The target is an Ig-like domain-containing protein from Sordariales. Its binding site combines a face of beta strands with the loops beside them.

Target sequence: MKPTTALLPLFTLLTSASATPVSSRAITSADFSNFSVSCSGTTCSYSTNIVLSDSTAFRCTHSTTGATIPANSGFWSCTAANLFLRFNKLPNPTAAYRIVLTDARVPGSSMTVSHLSPVSEWPGDAAYTGPSSFTAS

Starting minibinder, 69 residues: MEERVVRYLKRFAGSPELVEKELRKFPIFRDARIKLKFSPDFYIFLIENDKYNYILQVQGDKMSLKLAN

The two are predicted to dock like this:
Amino acid sequence: MKPTTALLPLFTLLTSASATPVSSRAITSADFSNFSVSCSGTTCSYSTNIVLSDSTAFRCTHSTTGATIPANSGFWSCTAANLFLRFNKLPNPTAAYRIVLTDARVPGSSMTVSHLSPVSEWPGDAAYTGPSSFTAS
Amino acid sequence: MEERVVRYLKRFAGSPELVEKELRKFPIFRDARIKLKFSPDFYIFLIENDKYNYILQVQGDKMSLKLAN
């Protein structure tokens, strides 16, 4: 007749209902795997698998014409809508490729995560020889 | 700069064709490669040039232009 359970459920339910969960946060990271960039002849080919911190998994691919990788890859094609991948080669003194994923799935609210890959991982601007897995944040 | 561009473009948001035309009046975007992507209730322009990549999202009267480098 004096159930502790009744007090806890009512008080707990009201507290839980009043504590609006933070709307799903924007992603905080993206895990890349099987990241591959290489040039052969006059074509450079790009591919990677990606898993976001919200568990969304997808694959991105791209192709460019030329014997070497351009300084700006342009936007890759990804199998998930409104997720956009590219890289840009940064000049000295940074001397790295910045690999950037933009999450544009929420209208009016896009955000980016990135990874810096030192130019030593990109011999001759013609292949990627660094780790095939890494995290952008 | 992005806020100024968005403030100018908002009046054209009902027509993706006009938004693209007016976007190219800004020198940074004049010669950009621009691709339009539709989603069920908003649209996106992917904007690329040799140095910069931008994403312009448009839904109703909400518009966001962000550097994506």

At the start, the binder's strands cover a hydrophobic patch formed by the target's Phe75 and Phe84. Around the patch lie the target's Asn72, Asn82, Arg86, Thr102 and a loop carrying Pro107. All structures and binding effects described here are computed predictions, not experimental results.

## Design 1: L67I

With L67I, predicted binding is about the same as for the starting design, which remains the running best. Neither leucine nor isoleucine makes a steady contact with the target from this position on the binder's fourth strand, which probably explains the tolerance.

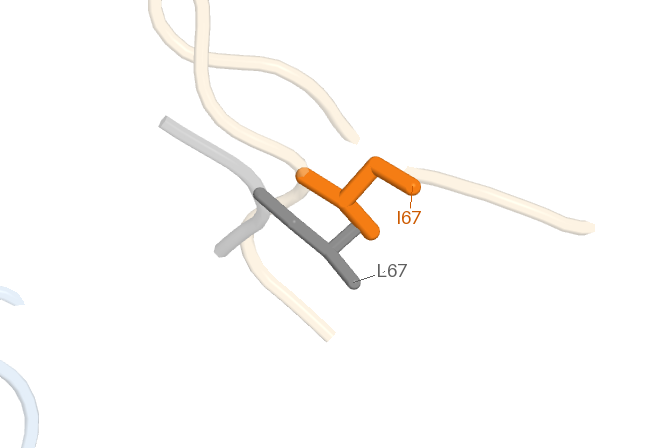
Close-up of L67I, with the old side chain gray and the new one orange; target residues, blue in other close-ups, are too distant to appear. Throughout, dashed lines are the polar contacts of just the one model drawn; the text counts only contacts that most of the models share.

## Design 2: F42V

The F42V design is predicted to bind much more weakly than the running best and is dropped. The binder's Phe42, on its second strand, rests against the target's Asn82 and Pro107. With valine, the binder cannot be placed reliably, perhaps because this short side chain cannot span the surface that the ring covers.

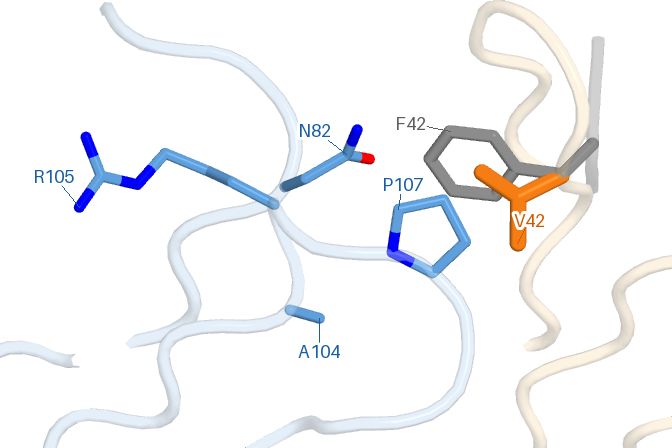
F42V beside the target's Asn82, Ala104, Arg105 and Pro107.

## Design 3: S39H+I55V

S39H+I55V is also predicted to bind far more weakly, and neither replacement is kept. Ser39, on the binder's first strand, hydrogen-bonds to the target's Asn82, while Ile55 on its third strand meets the target's Phe75, Phe84 and Thr102. Histidine adds bulk and valine removes a carbon, but no dependable complex emerges, and this design alone cannot separate their effects.

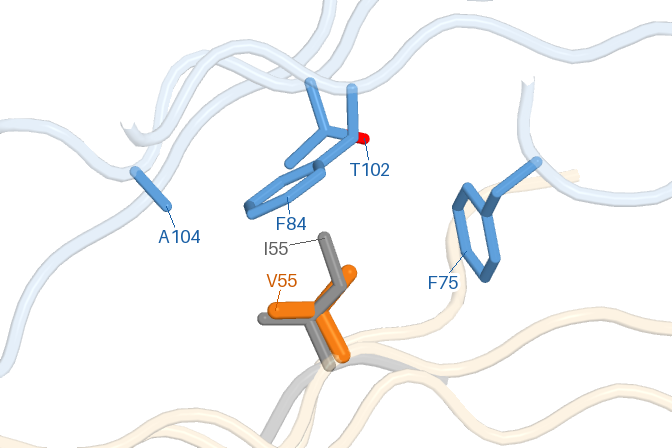
I55V with the target's Phe75, Phe84, Thr102 and Ala104.

## Design 4: N53G

Carrying N53G, the binder is predicted to bind much more tightly, and it becomes the running best. Asn53, on its third strand, hydrogen-bonds to the target's Asn72 and leans on Phe75 and Arg86. Glycine only grazes the latter two.

The gains appear elsewhere. The binder's Glu48 forms a salt bridge with the target's Arg86, its Lys37 reaches the target's Phe84, and its Asp50 makes a backbone hydrogen bond with the target's Asn72. A likely reading is that asparagine, despite its own contacts, obstructs a better fit for the residues around it.

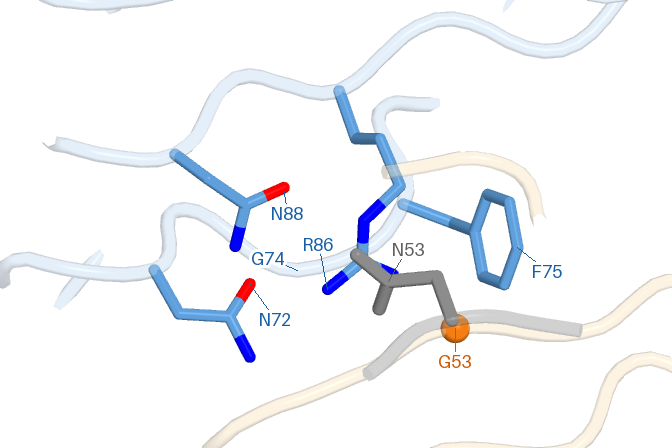
N53G among the target's Asn72, Gly74, Phe75, Arg86 and Asn88.

## Design 5: D50E

D50E leaves predicted binding essentially unchanged and is not carried forward. In this binder loop, both aspartate and glutamate make a backbone hydrogen bond with the target's Asn72. With that bond and the charge preserved, the extra length seems to matter little.

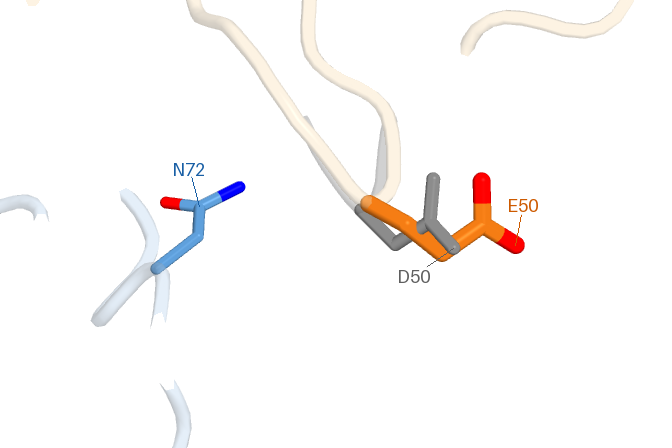
D50E next to the target's Asn72.

## Design 6: E48Q+Y52H

The pair E48Q+Y52H gives a design predicted to bind much more weakly, so the running best stands. Glu48, on the binder's second strand, lies against the target's Phe75, hydrogen-bonds to its backbone and pairs with the charge of Arg86. Glutamine keeps the Phe75 contacts but offers Arg86 only a neutral hydrogen bond.

On the binder's third strand, both Tyr52 and His52 merely brush the target. The lost salt bridge is therefore the likelier cause, although neither replacement is tested alone. New hydrogen bonds to the target's Asn88 and Arg98 do not compensate.

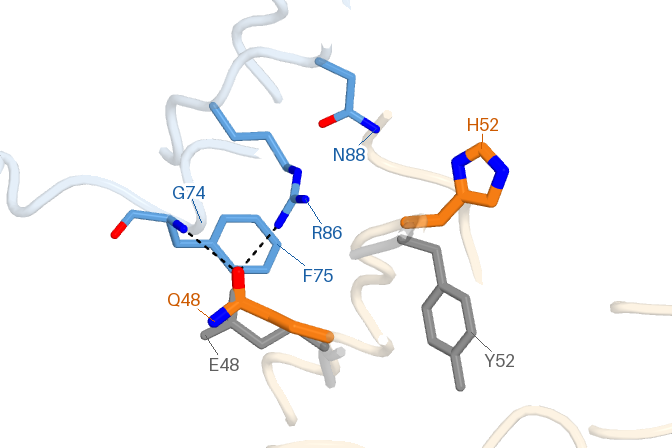
E48Q+Y52H with the target's Gly74, Phe75, Arg86 and Asn88.

## Design 7: K51D+Q59Y

K51D+Q59Y is predicted to bind more tightly, and both replacements join N53G in the running best. On the binder's third strand, Gln59 touches the target's Pro107, whereas Tyr59 covers Gly108 as well. A flat aromatic ring suits proline and the exposed backbone of glycine.

Binder loop position 51 hardly reaches the target's Asn72 and Asn88 with either side chain. Tyrosine is thus the more plausible contributor, though the charge reversal could also matter. The gain comes despite lost contacts with the target's Ser109 and Met111.

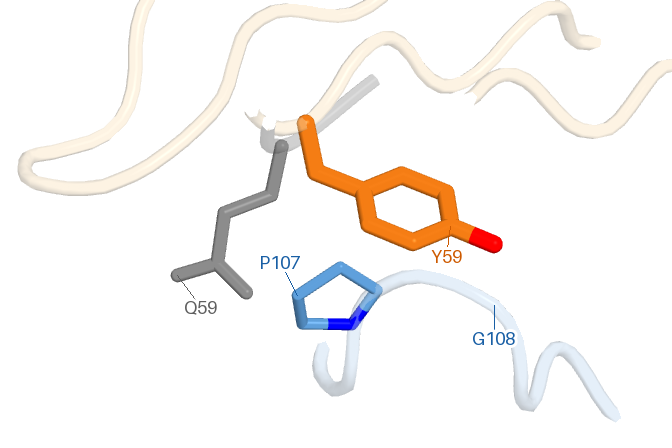
Q59Y beside the target's Pro107 and Gly108.

## Design 8: S39D+D51Q

With S39D+D51Q, the binder is predicted to bind more weakly, and the pair is discarded. The binder's Asp39 hydrogen-bonds to the target's Asn82 as serine does, and its Gln51 stays at the fringe. Its Tyr59 loses contact with the target's Gly108, while its Gln57 and Lys66 gain contacts. Adding a charge at position 39 or removing one at 51 might be costly, but the contacts do not settle the cause.

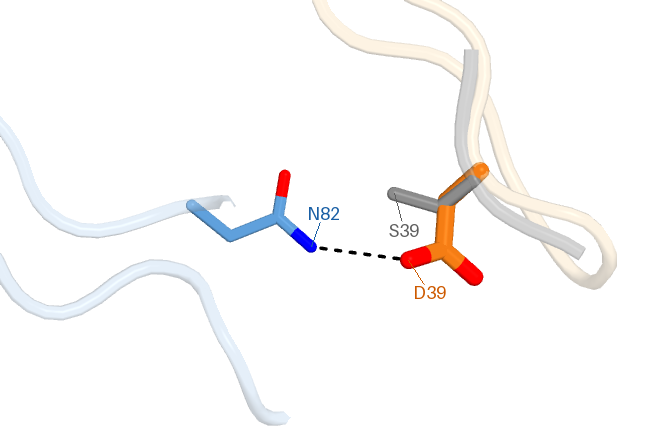
S39D next to the target's Asn82.

## Design 9: I55V

I55V alone is predicted to bind about as tightly as the running best, which keeps isoleucine. Valine still meets the target's Phe75, Phe84 and Thr102, so a slightly smaller branched hydrophobic residue appears sufficient. This suggests that the loss in design 3 comes from S39H or from the combination, although that design has a different parent.

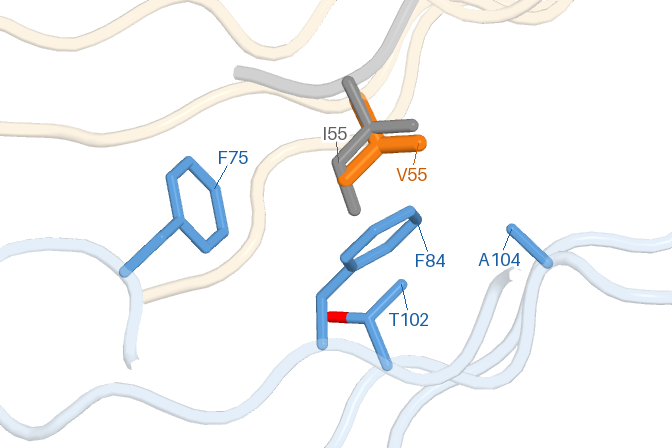
I55V facing the target's Phe75, Phe84, Thr102 and Ala104.

## Design 10: L46R+A68L

The L46R+A68L design is predicted to bind far more weakly and is set aside. Leu46, on the binder's second strand, sits against the target's Phe75 and Phe84, and Ala68 in its terminal loop also touches Phe75. The altered binder has no reliable placement. Arginine may bring a charge onto the hydrophobic patch, and leucine may crowd the space that alanine fills. Either or both could be responsible.

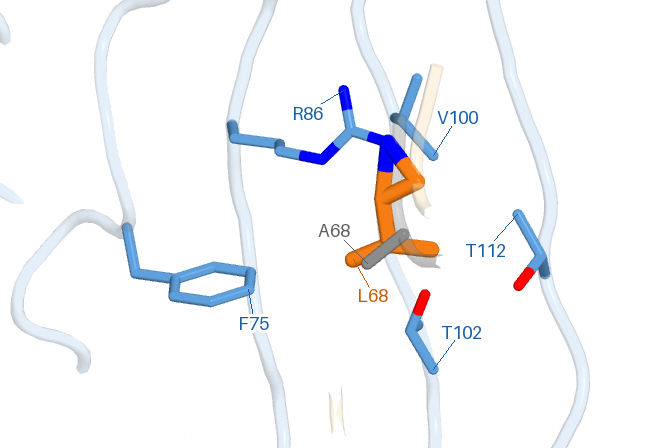
A68L among the target's Phe75, Arg86, Val100, Thr102 and Thr112.

## Design 11: N49G

Predicted binding holds steady with N49G, and the running best is unchanged. At the end of the binder's second strand, glycine preserves the backbone hydrogen bond to the target's Asn72. The asparagine side chain therefore seems dispensable.

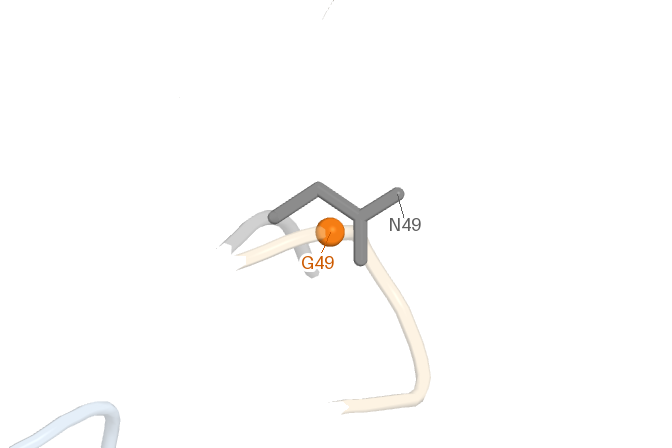
N49G, with no target residue near enough to be drawn.

## Design 12: G53A+A68T

G53A+A68T is predicted to bind more weakly than the running best and is not kept. The binder's Ala53 presses on the target's Phe75 and Arg86, which glycine only skims. Its Thr68 touches the target's Thr102, whereas alanine there touches Phe75.

Meanwhile, the binder's Lys37 leaves the target's Phe84, and its Glu48 loses the hydrogen bond to the Phe75 backbone. This fits the idea that even a methyl group at position 53 hinders the neighbouring contacts, but threonine may share the blame.

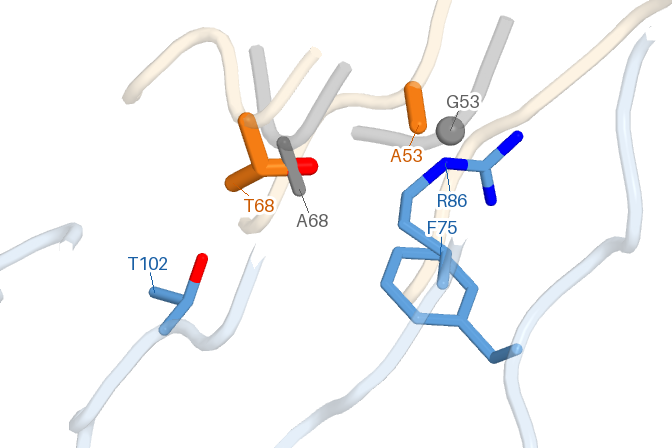
G53A+A68T with the target's Phe75, Arg86 and Thr102.

## Design 13: Y52K+I55V

Y52K+I55V makes no clear difference to predicted binding, and neither replacement is adopted. The binder's Lys52, like the tyrosine, scarcely reaches the target's Arg86, while its Val55 retains the packing of isoleucine. The tolerance at position 52 adds to the suspicion that E48Q drives the loss in design 6.

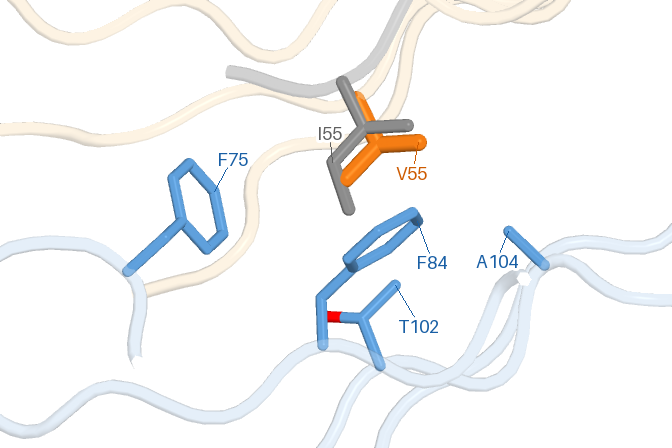
I55V near the target's Phe75, Phe84, Thr102 and Ala104.

## Design 14: I55V+L56M

The I55V+L56M design is predicted to bind about as well as the running best, which stays in place. The binder's Val55 again covers the target's Phe75, Phe84 and Thr102. Its neighbour at 56 has no lasting target contact as leucine or methionine, consistent with the way side chains alternate between the faces of a strand.

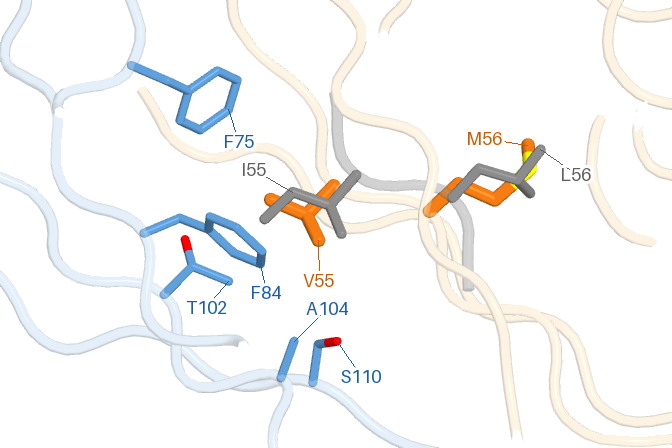
I55V+L56M with the target's Phe75, Phe84, Thr102, Ala104 and Ser110.

## Design 15: L46W+N69I

With L46W+N69I, the binder is predicted to bind much more weakly, and both replacements are dropped. In the running best, Leu46 lies on the target's Phe75 and Phe84, and the binder's last residue, Asn69, touches the target's Asn88. No trustworthy arrangement is found after the change. Tryptophan is hydrophobic but may be too large for the leucine's place, and an effect of N69I cannot be excluded.

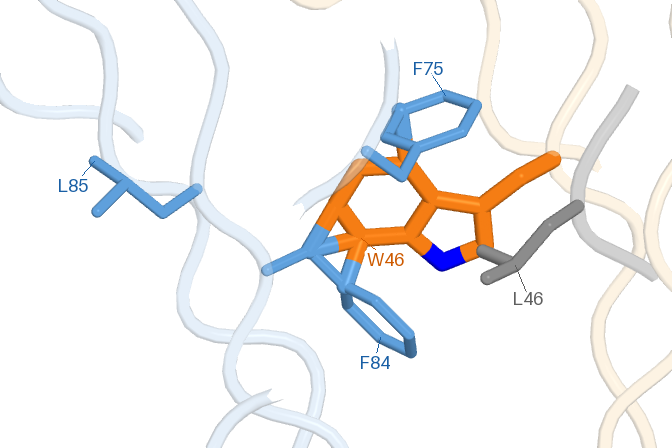
L46W beside the target's Phe75, Phe84 and Leu85.

## Design 16: L56M

On its own, L56M leaves predicted binding about level and is not retained. Neither side chain at this third-strand position steadily engages the target. Elsewhere, the binder's Asn69 gains a backbone hydrogen bond with the target's Arg98 and its Phe42 loses contact with the target's Asn82, with no evident net effect.

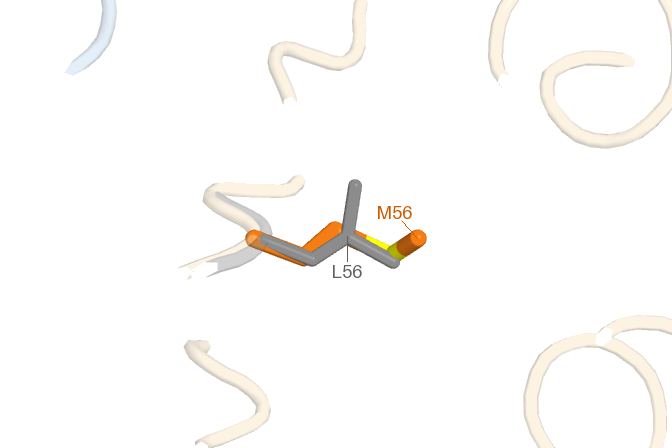
L56M, with no target residue within drawing distance.

## The final design

The overall best is design 7, which carries K51D+N53G+Q59Y. It is predicted to bind much more tightly than the start, and its interface is modelled with confidence.

Final sequence: MEERVVRYLKRFAGSPELVEKELRKFPIFRDARIKLKFSPDFYIFLIENDDYGYILQVYGDKMSLKLAN

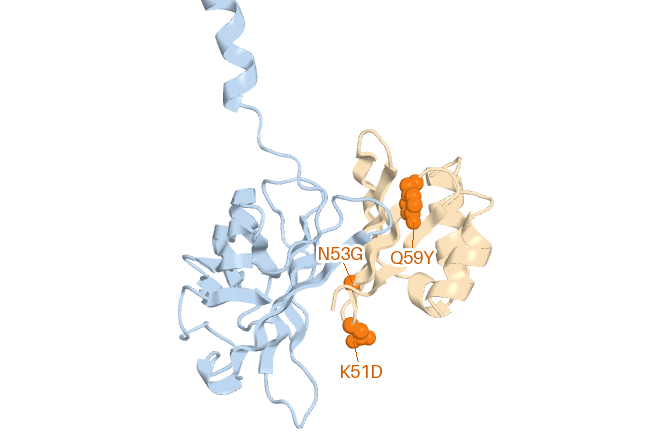
The whole final complex, with the target pale blue, the binder pale orange and the side chains that differ from the start shown as orange spheres.

## What this target wants from a binder

The predictions favor medium-sized hydrophobic side chains over the target's Phe75 and Phe84, supplied by the binder's Ile44, Leu46 and Ile55, with valine also acceptable at 55. Beside that patch, they favor glycine at binder position 53, the clearest single gain, and a negatively charged Glu48 to pair with the target's Arg86.

Aromatic rings at binder positions 42 and 59 appear to suit the target's Pro107, while the binder's Gln57 hydrogen-bonds to the backbone of that loop. At the edges, the binder's small, neutral Ser39 bonds to the target's Asn82, and positions 49 and 50 hold the target's Asn72 through backbone hydrogen bonds.

The predictions argue against shrinking the binder's Phe42 to valine. On the less certain evidence of paired replacements, they also disfavor neutralizing Glu48, putting charge or bulk at 39 or 46, and enlarging Gly53 or Ala68. Conservative replacements at binder positions 50, 56 and 67 offer no clear predicted benefit.